# Substitutions in a Minibinder Against a Paenibacillus terrae Surface Protein

A tyrosine on a β-strand, followed in the chain by a loop proline and serine, lay at the centre of the binding site. The target was a cell surface protein from Paenibacillus terrae, and the binder was a helical protein of 93 residues. All structures and outcomes described here came from computation, and no affinity was measured.

Target sequence: MVTIAALTILSLHSSLLFPLQASAATTSLLSWDLVDSTKHLEWGGNTAYQTSFNNGVNTWENYKFGIIRPDYASTIEDVTLSDYYATNNTAALTYPSGRITFNRYQMDQYSSAEKQNVATHELGHALGLDHNTRNDLMYAYVTSITKLSANDKASYDLAYKRY

Starting binder sequence: QEEEEEEEEEEETRKPLDKLTKRQKRELTKRVQAEFPKIVARVMKKVEEEGLDPEEEEKEFYKEIYRVEKEIAEEILEAAAASGSGGPSDDDQ

The tyrosine was target Tyr95. The binder's second and third helices covered it and its neighbours, while the first helix reached target Ser31 and Trp32. Each design was built from the best design so far and compared with it.

Design 1. Introducing T29S, Q33N and E55L gave a predicted improvement in binding. In the second helix, Ser29 lost the threonine's hydrogen bond to the backbone of target Ser97, and Asn33 lay against target Arg99 without the glutamine's hydrogen bonds. In the third helix, Leu55 rested on target Tyr141, which the glutamate had only grazed. This nonpolar contact may have outweighed the lost bonds, although no substitution was tested alone. All three were carried forward.

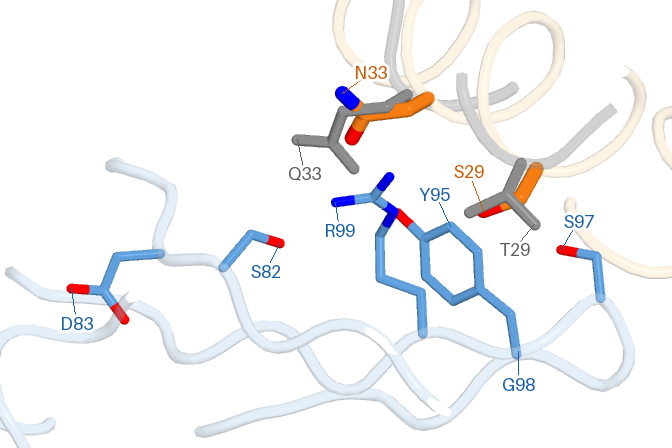
T29S and Q33N near target Tyr95, Ser97 and Arg99, with old side chains in gray, new ones in orange and target residues in blue. Here and below, any dashes link polar atoms that lie close in one sampled model; the text goes by what most predictions agree on, which may be fewer bonds.

Design 2. N33E with E57Y was likely a large setback. Glu33 gained a salt bridge with target Arg99. In the third helix, however, Glu57 had hydrogen-bonded to the target loop of Asn88, Asn89 and Thr90, backbone included, whereas Tyr57 reached only Asn88. Binder Glu10 also lost its hold on target Ser31 and Trp32. A bulky phenol probably could not replace a carboxylate that accepted bonds from several directions. The design was discarded.

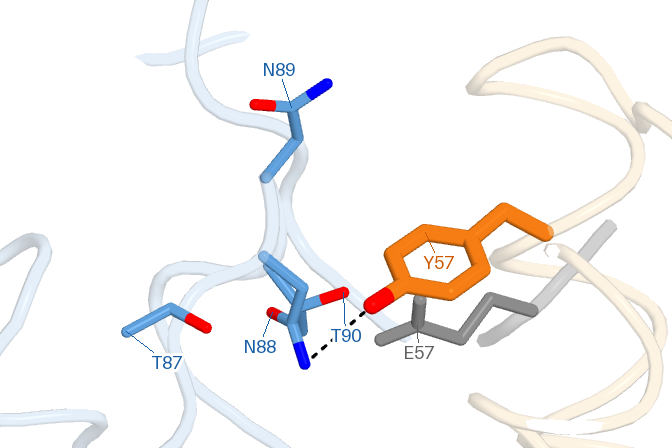
E57Y beside target Asn88, Asn89 and Thr90.

Design 3. The variant carrying E10L, K22R and E69D, modelled with the target, was seemingly a weaker binder. Leu10, in the first helix, gave up the glutamate's hydrogen bonds to target Ser31 and its contact with Trp32. Arg22, in the second, added a salt bridge to target Asp36 while keeping the one to Asp78. Asp69, in the third, still bonded to target Ser97 but no longer reached Pro96. The losses apparently outweighed the new charge pair, and nothing was kept.

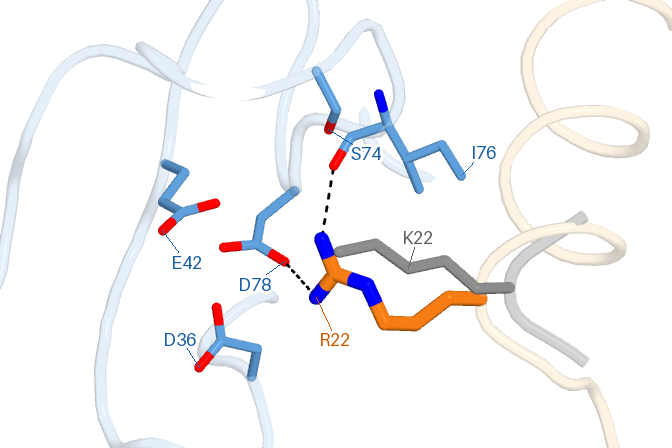
K22R among target Asp36, Ile76 and Asp78.

Design 4. With E58L, F61Y and I65G, all in the third helix, predicted binding weakened sharply. Binder Phe61 and Ile65 had covered target Leu93, with Ile65 also touching Tyr95, while Glu58 had made only glancing contact. The binder now sat in a different position, with Leu58 and Tyr61 against target Phe65. Glycine removes a side chain and tends to destabilize helices, so it may have helped dislodge the binder. The design was set aside.

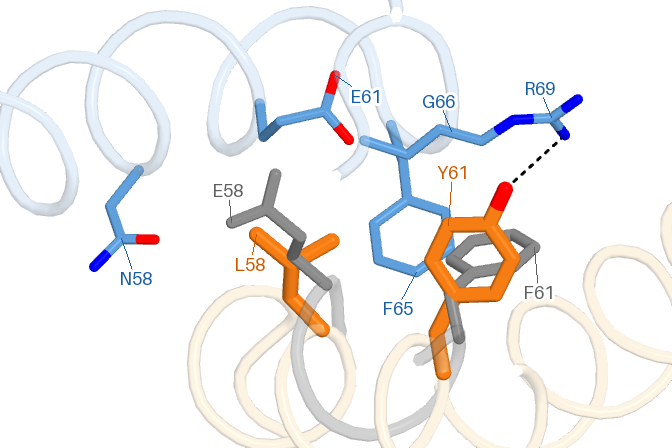
F61Y and E58L near target Glu61, Phe65 and Gly66, with the old binder laid onto the new pose.

Design 5. Introducing L17F, F36W, E57V and E69M produced a steep decline in predicted binding. The complex could not be modelled reliably, so the new contacts were unknown. Binder Leu17 had touched target Pro96, and Phe36 had lain against target Tyr84, Leu93 and Tyr95. Both became bulkier, while Glu57 and Glu69 were replaced by side chains unable to make their hydrogen bonds. Either crowding or lost bonding could have been responsible, and all four were dropped.

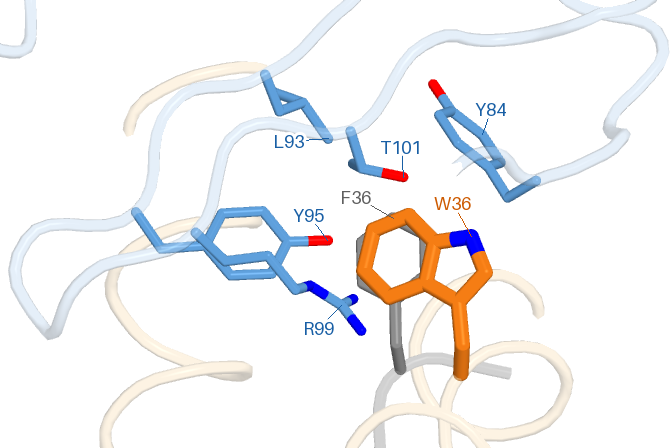
F36W near target Tyr84, Leu93 and Tyr95.

Design 6. The combination of L28A, V32A and E58M was likely a major setback. Again, no dependable placement emerged. In the second helix, Leu28 had touched target Ser97 and Val32 had touched Tyr95, so the alanines plausibly left gaps over the centre of the site. The effect of replacing the lightly engaged Glu58 could not be separated. The best design so far stood.

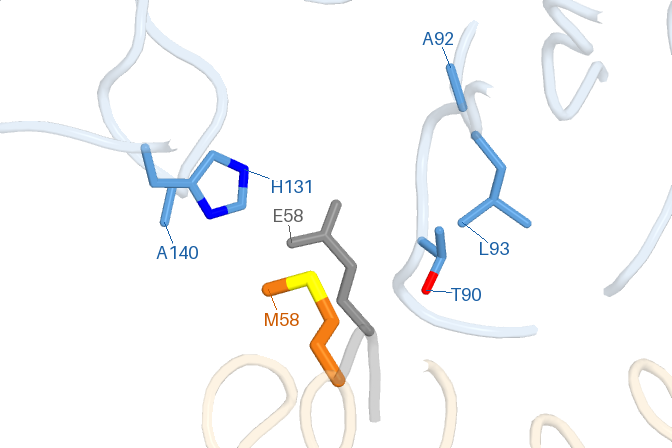
E58M near target Thr90, Ala92 and His131, with the variant laid onto the earlier design's pose.

Design 7. The modelled variant with P54F, E57Q, F61M and I65V appeared to be a far weaker binder. Phe54 touched target Asn89 as the proline had, but the rest of this third-helix group covered less. Gln57 bonded to target Thr90 without the glutamate's backbone bonds, Met61 kept only Leu93, and Val65 kept only Tyr95. The binder shifted, and its Glu10 left target Ser31. Even mild replacements, taken together, seemed to loosen this helix, and they were rejected.

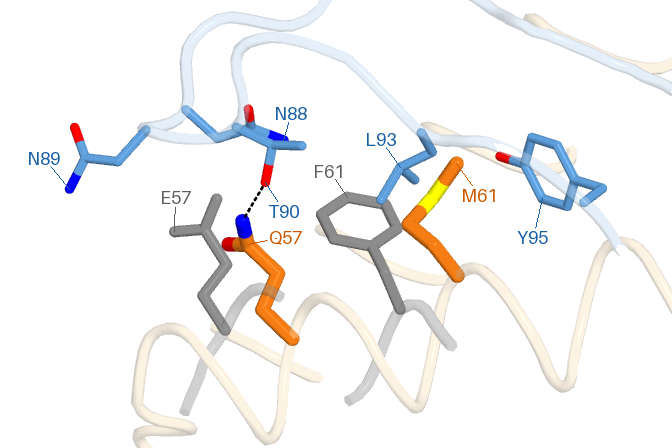
E57Q and F61M beside target Asn88, Asn89, Thr90 and Leu93.

Design 8. With R26K and F36L, both in the second helix, predicted binding improved. Lys26 preserved the arginine's contact with target Ile76 and its salt bridge to Glu77. Leu36 kept target Tyr84 but gave up Leu93 and Tyr95. Elsewhere, binder Lys25 met target Ser97, Val40 met Ala86, and Asn33 gained a hydrogen bond to Tyr95. The smaller side chains may have let the helix settle more evenly. Both were carried forward.

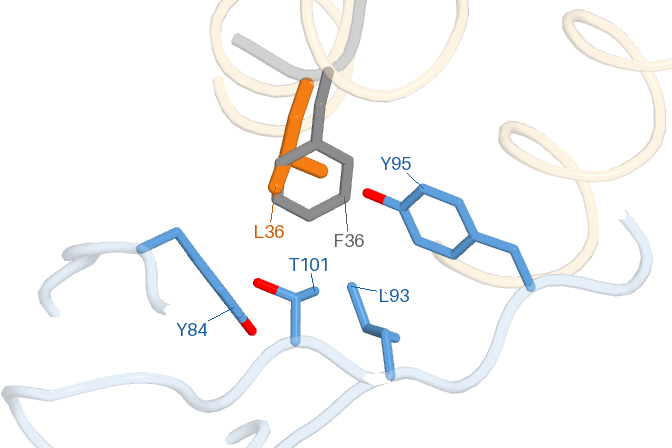
F36L near target Tyr84, Leu93 and Tyr95.

Design 9. Introducing L17N, L28M and V32I brought a large drop in predicted binding. Met28 and Ile32 still touched target Ser97 and Tyr95, respectively, but Asn17 only brushed the Pro96 ring on which the leucine had rested. Binder Arg14 also lost target Trp32, and Lys25 lost Ser97. A polar amide probably suited the nonpolar proline poorly, although these modest changes did not fully explain so large a drop. None was retained.

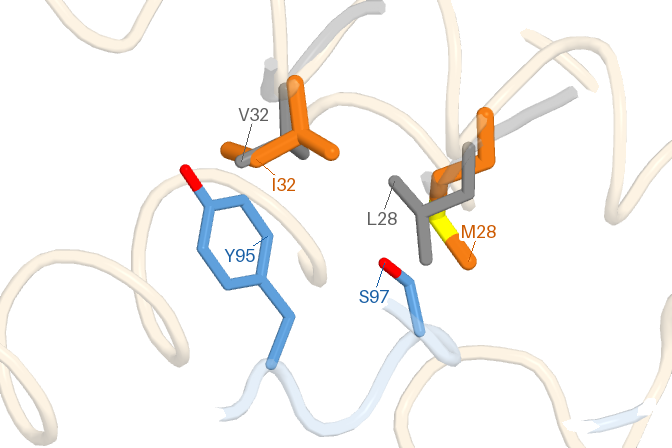
V32I and L28M beside target Tyr95 and Ser97.

Design 10. K25R, S29A and N33E together were likely a severe setback. Along the second helix, Arg25 drew away from target Ser97, Ala29 lost the hydrogen bond that the serine had by then formed with target Arg99, and Glu33 traded a bond to Tyr95 for a salt bridge with Arg99. The binder shifted, and its Glu57 lost part of its hold on target Asn89 and Thr90. As in design 2, the new salt bridge was evidently not enough, and the design was discarded.

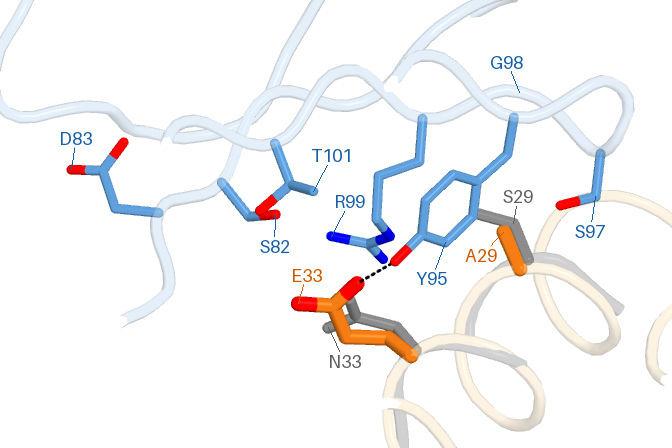
N33E and S29A near target Tyr95, Ser97 and Arg99.

Design 11. The variant with E9L, L28V, E71I and P88A was, in the model, seemingly a stronger binder. Only position 28 consistently touched the target, and the valine met Ser97 as the leucine had. Binder Glu11 gained a hydrogen bond to target Ser31, Tyr66 gained one to Trp32, and Leu17 reached Ser97. Meanwhile, binder Lys25 left Ser97 and Glu57 lost its bond to Asn88. The benefit may have come indirectly from a small adjustment of the helices, but no single cause could be identified. All four were carried forward.

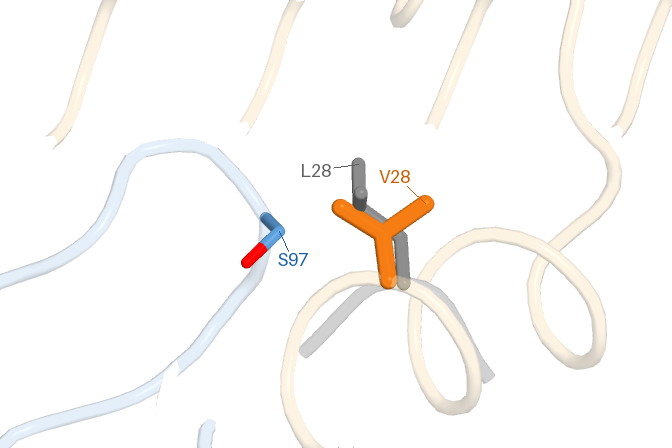
L28V beside target Ser97.

Design 12. With S29R, M44R, E58L and E69L, predicted binding fell steeply. No trustworthy model of the complex was obtained. Binder Ser29 had bonded to target Ser97 and Arg99, so an arginine there may have brought both crowding and charge repulsion. The design also replaced Met44, which had touched target Asn88, and the peripheral Glu58, and it removed the bonds from Glu69 to Ser97. It was abandoned.

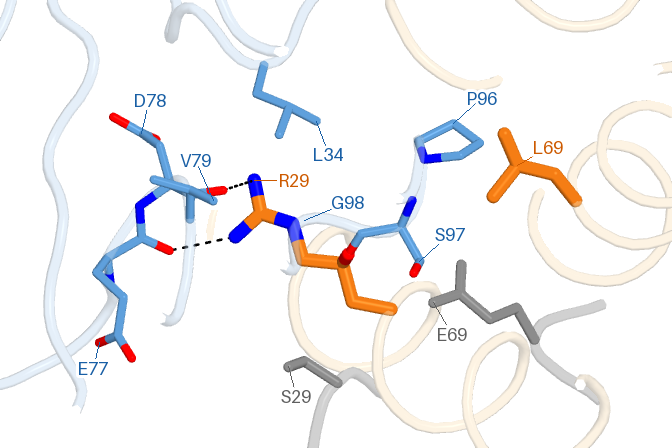
S29R and E69L near target Glu77, Asp78, Pro96 and Ser97.

Design 13. Introducing L36Q and E69L led to a large predicted decline. Gln36 stayed against target Tyr84 and added a hydrogen bond to Tyr95. Leu69 still touched target Pro96 and Ser97 but could not bond to the serine's hydroxyl or backbone. Binder Glu10, Glu11 and Arg14 also lost interactions with target Ser31. The result suggested that contact alone was insufficient at position 69, although Gln36 may have contributed. Neither substitution was kept.

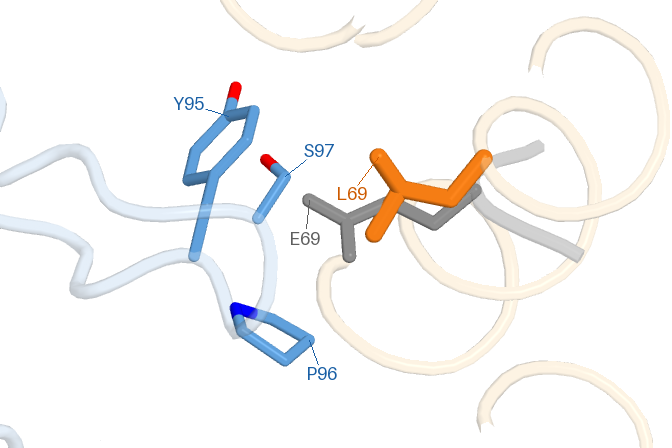
E69L beside target Tyr95, Pro96 and Ser97.

Design 14. The set of R14M, V28R and Y66F was likely a heavy setback. The binder's position became too uncertain for contacts to be read. Arg14 had touched target Ser31, and the compact Val28 gave way to a long, charged side chain beside target Ser97. Phe66 kept the ring that had rested on target Pro96 but lacked the hydroxyl to bond with Trp32. Any of these might have mattered, and the design was dropped.

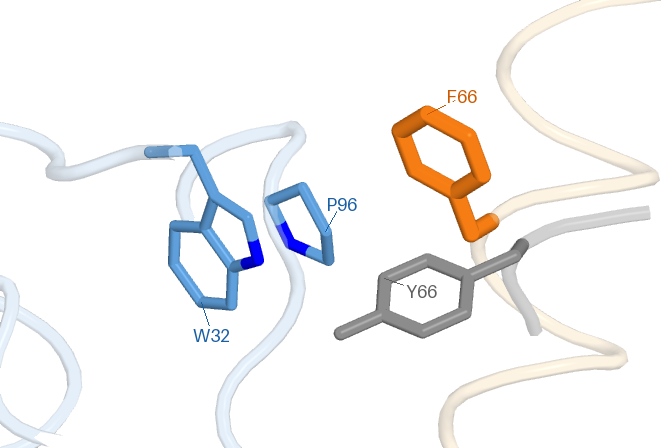
Y66F between target Trp32 and Pro96.

Design 15. The Y62Q and E69W variant, modelled with the target, looked like a much weaker binder. It too lacked a reliable placement. In the third helix, Tyr62 had lain against target Leu93 and bonded to the backbone of Thr94. Glutamine removed that ring, while tryptophan put a large one where Glu69 had bonded to target Ser97. Both changes plausibly spoiled the fit, and neither was adopted.

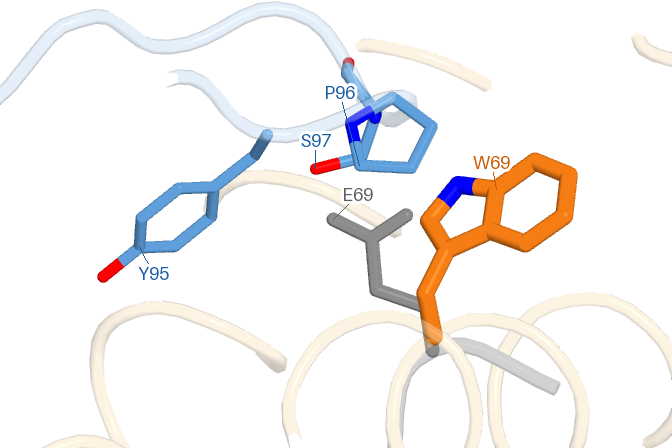
E69W beside target Tyr95, Pro96 and Ser97.

Design 11 was therefore the best overall. It carried E9L, R26K, L28V, T29S, Q33N, F36L, E55L, E71I and P88A. Its interface was modelled with confidence, and its predicted binding was far better than that of the starting binder.

Final binder sequence: QEEEEEEELEEETRKPLDKLTKRQKKEVSKRVNAELPKIVARVMKKVEEEGLDPLEEEKEFYKEIYRVEKIIAEEILEAAAASGSGGASDDDQ

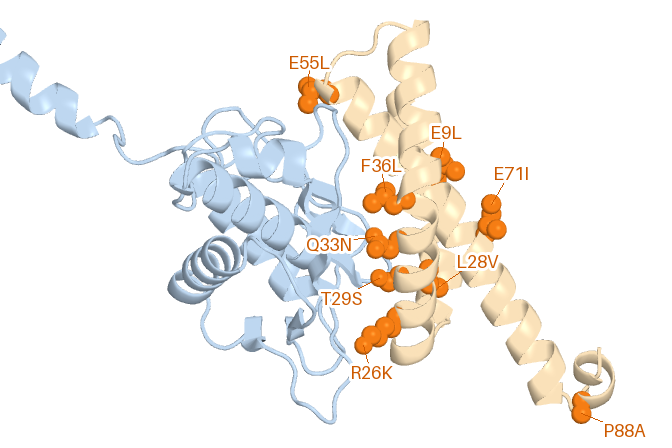
The final complex, with the target in pale blue, the binder in pale orange and side chains that differ from the start as orange spheres.

Because substitutions came in groups, the preferences at individual positions remained inferences. The predictions favored a nonpolar core, with binder Val32, Phe61, Tyr62 and Ile65 over target Leu93 and Tyr95, and binder Leu17 and Tyr66 against Pro96. Binder Leu55 covered target Tyr141 at the edge. Along the second helix, they favored modest side chains: Val28, Ser29, Asn33 and Leu36.

Around this core, the predictions favored glutamates that could accept hydrogen bonds. Binder Glu57 held target Asn89 and Thr90, Glu69 held Ser97, and Glu10 held Ser31. Every design that replaced one of them fared worse. Binder Lys22 and Lys26 supplied positive charge for target Asp36, Glu77 and Asp78. The changes to avoid, by these predictions, were replacing those glutamates, stripping side chains from the core, placing arginine at positions 28 or 29, making position 58 nonpolar, and giving up an established hydrogen bond for a salt bridge to target Arg99.